The target was the secretion system C-terminal sorting domain-containing protein from Poribacteria bacterium.

Target sequence: MSSETVYNYPNPFRSSQGTTFRYVANEEVEEITVQIFNLNGEPIGILRRNGDGDIKWPNPDLNFGLYVYQMEVQLGTGQTRTFQRLLQVE

Starting nanobody, numbered sequentially along the chain: QVQLQESGGGLVQAGGSLRLSCAASGSLSGLLADGWYRQAPGKEREFVAAIARSGKTYYADSVKGRFTISRDNAKNTVYLQMNSLKPEDTAVYYCAVYIMPRRLKSYWGQGTQVTVSS

All structures and binding outcomes were predictions from modelled interfaces, not measurements.

## Mutant 1: S106W

Scored against the starting design, S106W was predicted to bind far worse. Binder S106, in CDR3, had only grazed target L39, and the mutant could not be docked reliably. Tryptophan may have been too bulky for this edge of the interface.

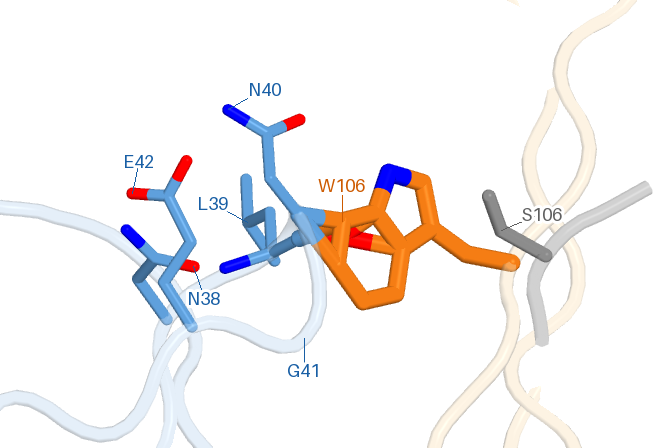
S106W near target N38, L39 and G41, with the old side chain gray, the new one orange and target residues blue. Each close-up shows one of several predicted models, with close polar atoms joined by dashes; the discussion ignores those that don't recur across predictions.

## Mutant 2: L32M

Introducing L32M brought a decline in predicted binding. The CDR1 leucine had packed against target V68 and Q84, whereas methionine gave no dependable pose. A flexible, unbranched chain perhaps fitted this surface less snugly.

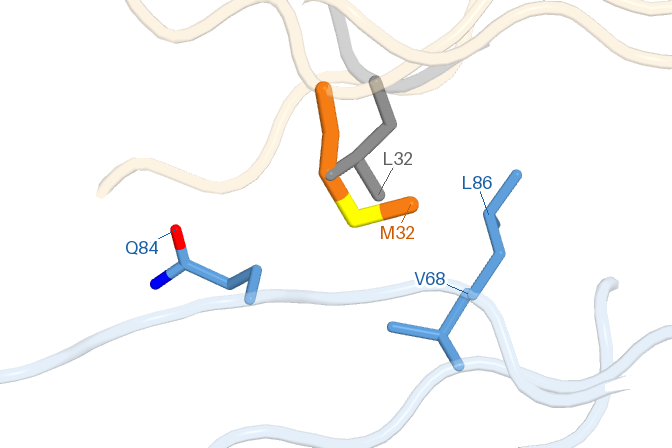
L32M with target V68, Q84 and L86.

## Mutant 3: M100W

With M100W in CDR3, predicted affinity rose. Tryptophan kept methionine's contacts with target F37, Q70 and Q84 and also reached V68, suggesting that its broad rings covered the patch more fully. This mutant became the working design.

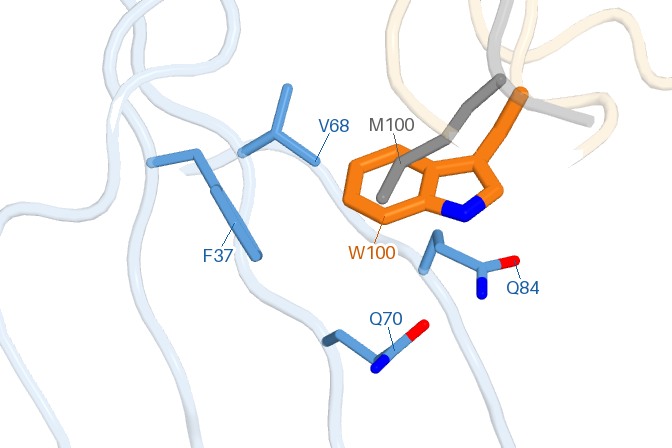
M100W with target F37, V68, Q70 and Q84.

## Mutant 4: L32V, K56R, Y58E, Y59F

Together, L32V, K56R, Y58E and Y59F made the binder far inferior to the working design in predicted binding. No reliable complex emerged. Y58E put a charge where a CDR2 ring had rested on target L66, L86 and Q88, and L32V shortened a packing side chain, but no single mutation could be blamed.

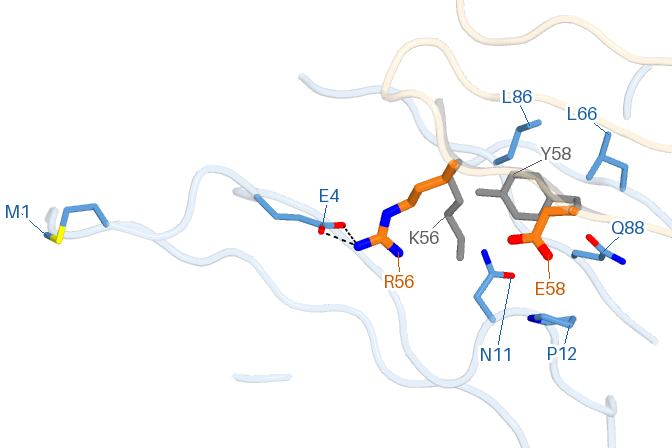
Y58E and K56R with target N11, L66, L86 and Q88.

## Mutant 5: Y98L

Once Y98L was made in CDR3, the binder was expected to bind better. Leucine, like tyrosine, packed on target L39. Binder Y37 now packed there too, S106 hydrogen-bonded to the L39 backbone, and F47 reached target Q88, although L32 lost target L86. The smaller residue may have let its neighbours settle closer. Y98L was retained.

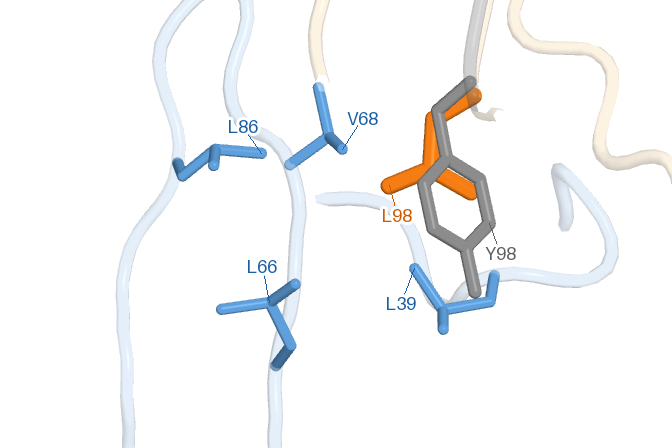
Y98L with target L39, L66 and V68.

## Mutant 6: L32Y, W100Y

The mutant combining L32Y and W100Y was judged far worse in predicted binding, and its placement was uncertain. Both original side chains had packed on target V68 and Q84, so the mutations altered one patch from two sides.

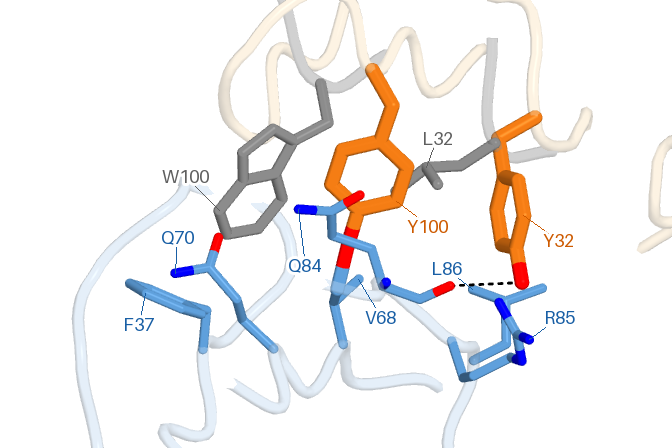
W100Y and L32Y with target F37, V68, Q70 and Q84.

## Mutant 7: W100Y

Introducing W100Y alone produced a steep drop in predicted binding. Tyrosine kept target Q84 but lost F37, V68 and Q70, while binder L32 regained target L86. An aromatic ring was apparently insufficient without tryptophan's shape and nonpolar area.

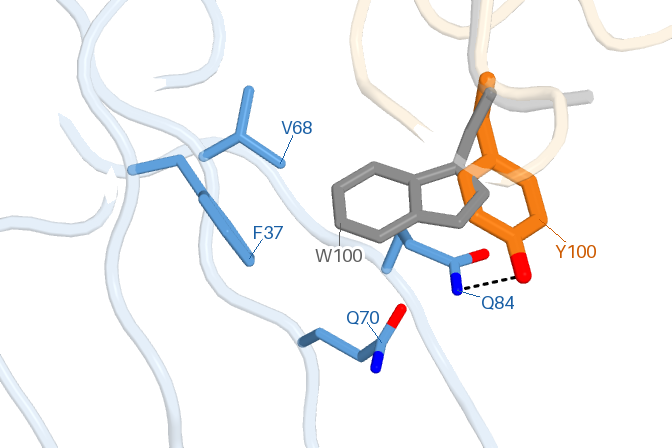
W100Y with target F37, V68, Q70 and Q84.

## Mutant 8: Y58F, R102G

With Y58F and R102G, modelled affinity rose. Phenylalanine preserved the packing on target L66, L86 and Q88, so the hydroxyl seemed dispensable, and binder A50 gained contact with L66. CDR3 position 102 made no stable target contact before or after. Their contributions were not separated, and both were carried forward.

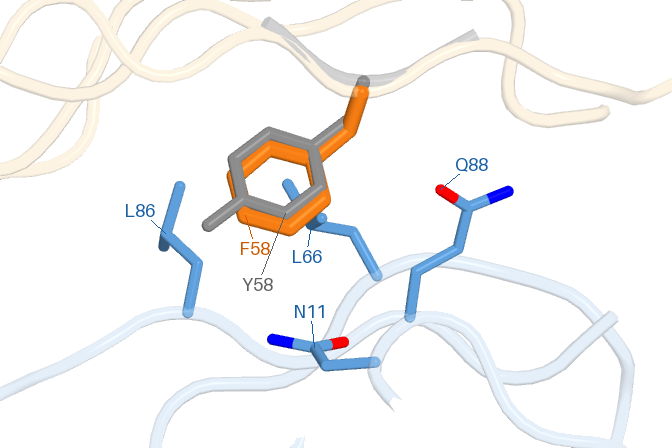
Y58F with target N11, L66, L86 and Q88.

## Mutant 9: L32Y

L32Y alone left the binder far below the working design in predicted binding. Tyrosine packed on target Q84, R85 and L86 and hydrogen-bonded to their backbone, but gave up V68, while binder A50 lost target L66. The new bonds apparently did not compensate for the lost nonpolar packing.

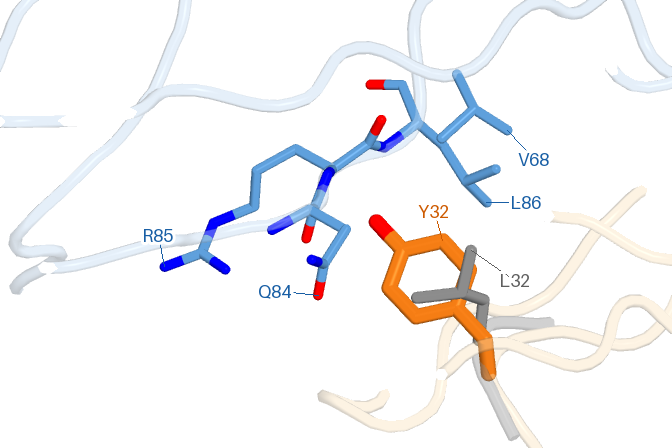
L32Y with target V68, Q84, R85 and L86.

## Mutant 10: L32P, A33L, A52L, F58R

When L32P, A33L, A52L and F58R were made, much weaker binding was expected. No credible pose was found. Both binder alanines had lain beside target L86, which F58 also covered, so added bulk and charge may have disrupted that area. Proline could also have distorted CDR1.

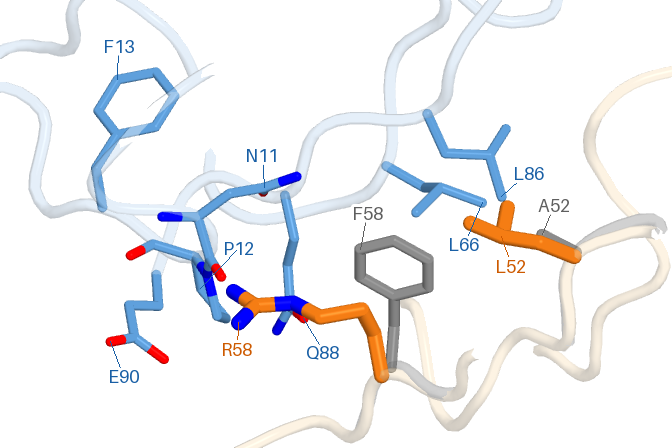
F58R and A52L laid onto the earlier design's pose, with target N11, L66, L86 and Q88.

## Mutant 11: A50L, K56Q, F58R, L104T

The mutant carrying A50L, K56Q, F58R and L104T was predicted to bind far worse and lacked a reliable pose. Binder A50 and F58 had packed on target L66, and CDR3 residue L104 on target L39, G41 and V68. Crowding or added polarity at these largely nonpolar sites was a plausible cause.

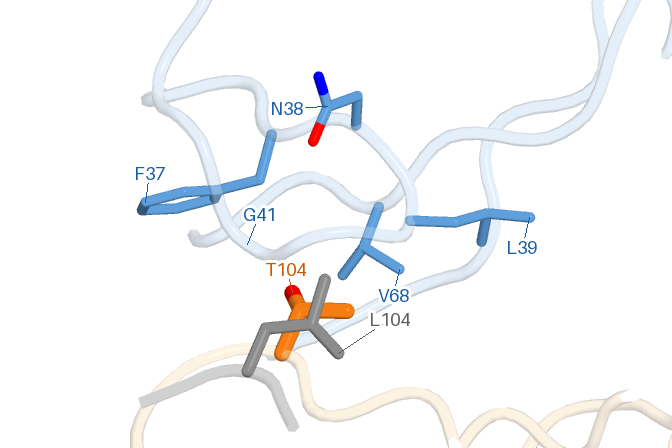
L104T with target F37, L39, G41 and V68.

## Mutant 12: L32G, Y59N

Introducing L32G and Y59N caused a large decline in predicted binding, leaving the pose unresolved. Glycine removed the side chain that had packed on target V68 and Q84. Binder Y59 had bonded to target Q88 through its backbone, so the effect of replacing its side chain was less clear.

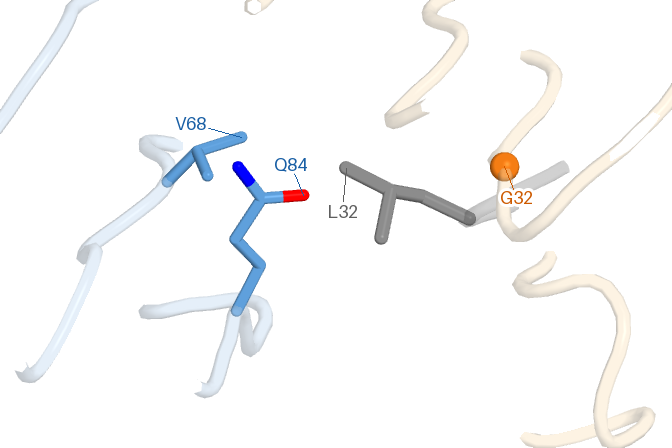
L32G with target V68 and Q84.

## Mutant 13: F58L, L104V

With F58L and L104V, computed affinity fell sharply, and docking was inconclusive. Both replacements were hydrophobic but smaller, suggesting that reach mattered around target L66 and L86, around target G41 and V68, or at both sites.

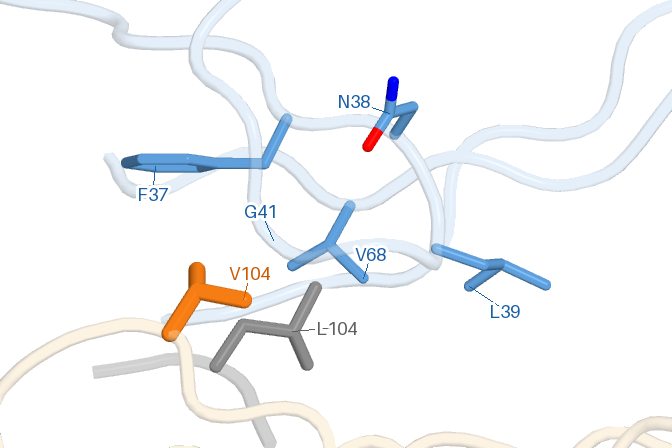
L104V with target F37, L39, G41 and V68.

## Mutant 14: L32E, K56N, L98Y, S106Y

L32E, K56N, L98Y and S106Y made the binder far inferior in predicted binding, with no trustworthy pose. Glutamate brought charge to a position that had packed on target V68, while the tyrosines added bulk beside target L39. Either change could have contributed.

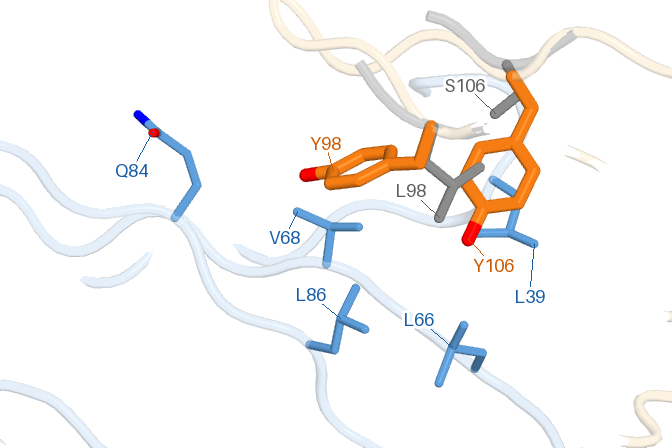
L98Y and S106Y laid onto the earlier design's pose, with target L39, L66 and V68.

## Mutant 15: A50S

Once A50S was made in CDR2, the binder was expected to bind much worse. Alanine had packed on target L66, whereas serine only brushed L66 and Q88. Binder F47 gained target F64, but Y37 lost target L39, F58 lost target L66, and Y59 lost its backbone bond to target Q88. A hydroxyl beside the leucine seemingly unsettled the wider interface.

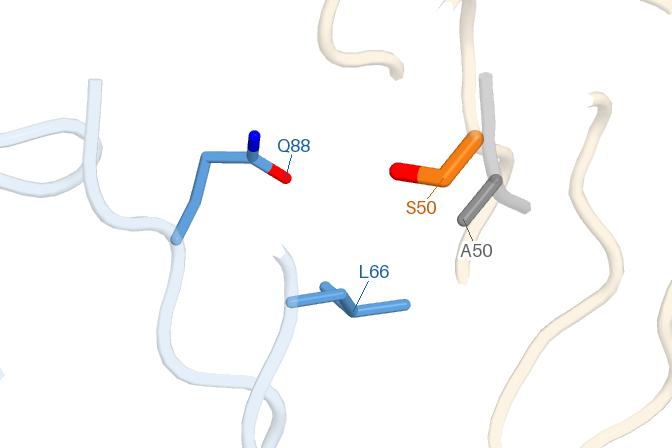
A50S with target L66 and Q88.

## Mutant 16: F58P, S106T

The F58P and S106T mutant was judged far worse in predicted binding. Threonine preserved the hydrogen bond to the target L39 backbone, but proline lost target L66 and L86 and scarcely reached Q88. Binder F47 and A50 also lost packing. The missing ring was the likelier cause, though it was not tested alone.

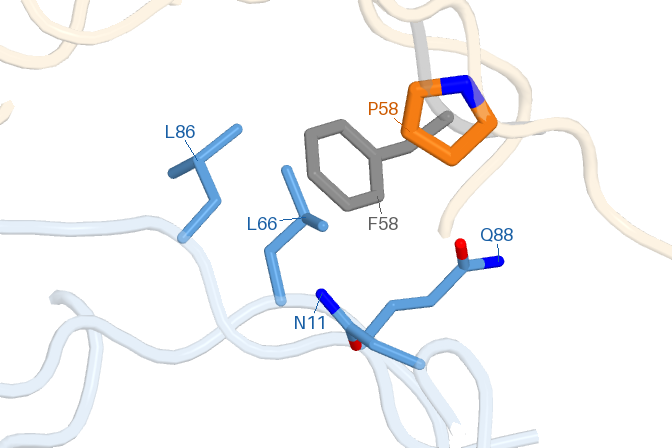
F58P with target N11, L66, L86 and Q88.

## Mutant 17: L31Y, L32I, A33G, D34S

Introducing L31Y, L32I, A33G and D34S in CDR1 improved predicted binding. Isoleucine kept target V68 and Q84 and added R85 and L86. Glycine barely met L86, on which binder A52 now packed, and positions 31 and 34 still made no lasting target contact. Binder Y37 and K56 gained hydrogen bonds to the backbone of target L66 and N11, respectively, while F58 lost target L66 and L104 lost target L39. The reshaped loop may have reseated the binder, but no mutation could be credited individually. All four were kept.

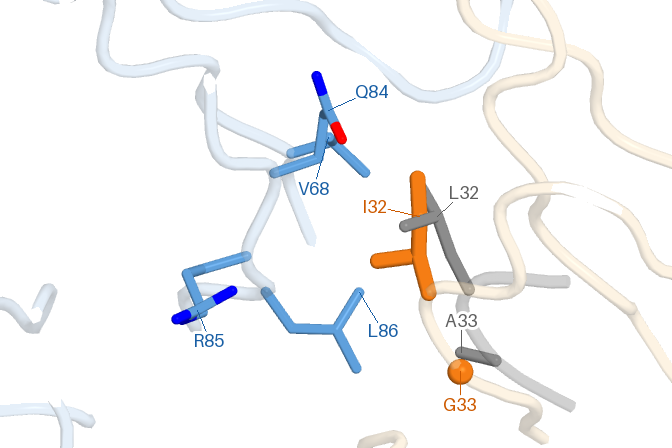
L32I and A33G with target V68, Q84, R85 and L86.

## Final design

Mutant 17 was the best overall, with a confidently modelled interface and far better predicted binding than the start. It carried L31Y, L32I, A33G, D34S, Y58F, Y98L, M100W and R102G.

Final sequence: QVQLQESGGGLVQAGGSLRLSCAASGSLSGYIGSGWYRQAPGKEREFVAAIARSGKTFYADSVKGRFTISRDNAKNTVYLQMNSLKPEDTAVYYCAVLIWPGRLKSYWGQGTQVTVSS

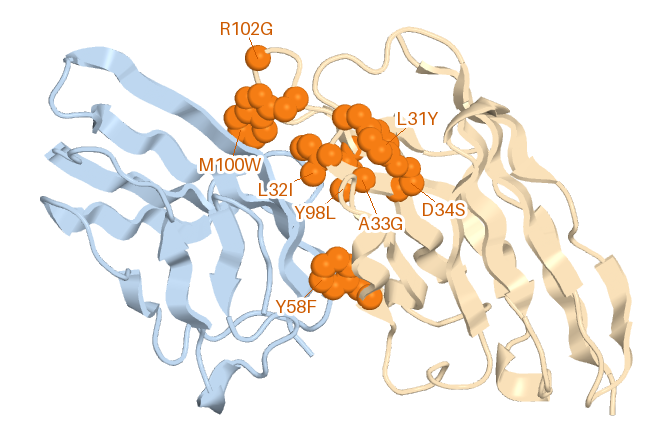
The final complex, with the target pale blue, the binder pale orange and side chains that differ from the start as orange spheres.

## What the predictions favored

The predictions favored closely fitted nonpolar packing on the target's strands and around its L39. At binder position 100, tryptophan did best, spanning target F37, V68, Q70 and Q84 and finally hydrogen-bonding to Q70. Position 32 suited leucine or isoleucine against target V68 and Q84, position 58 an aromatic ring over target L86 and Q88, and position 50 alanine against target L66. Leucine served at 98 beside target L39 and at 104 beside target G41 and V68.

Binder framework residues Y37, F47 and W108 extended the packing. Hydrogen bonds linked binder Y37, K56, Y59 and S106 to target L66, N11, Q88 and L39, respectively. Binder K64 formed a salt bridge with target E90, although the like-charged binder D61 remained nearby.

Single mutants argued against methionine or tyrosine at 32, serine at 50, tyrosine at 100 and tryptophan at 106. Charged or much smaller residues at 32 and 58, and shorter ones at 104, also appeared unfavorable, but that evidence came only from combined mutations.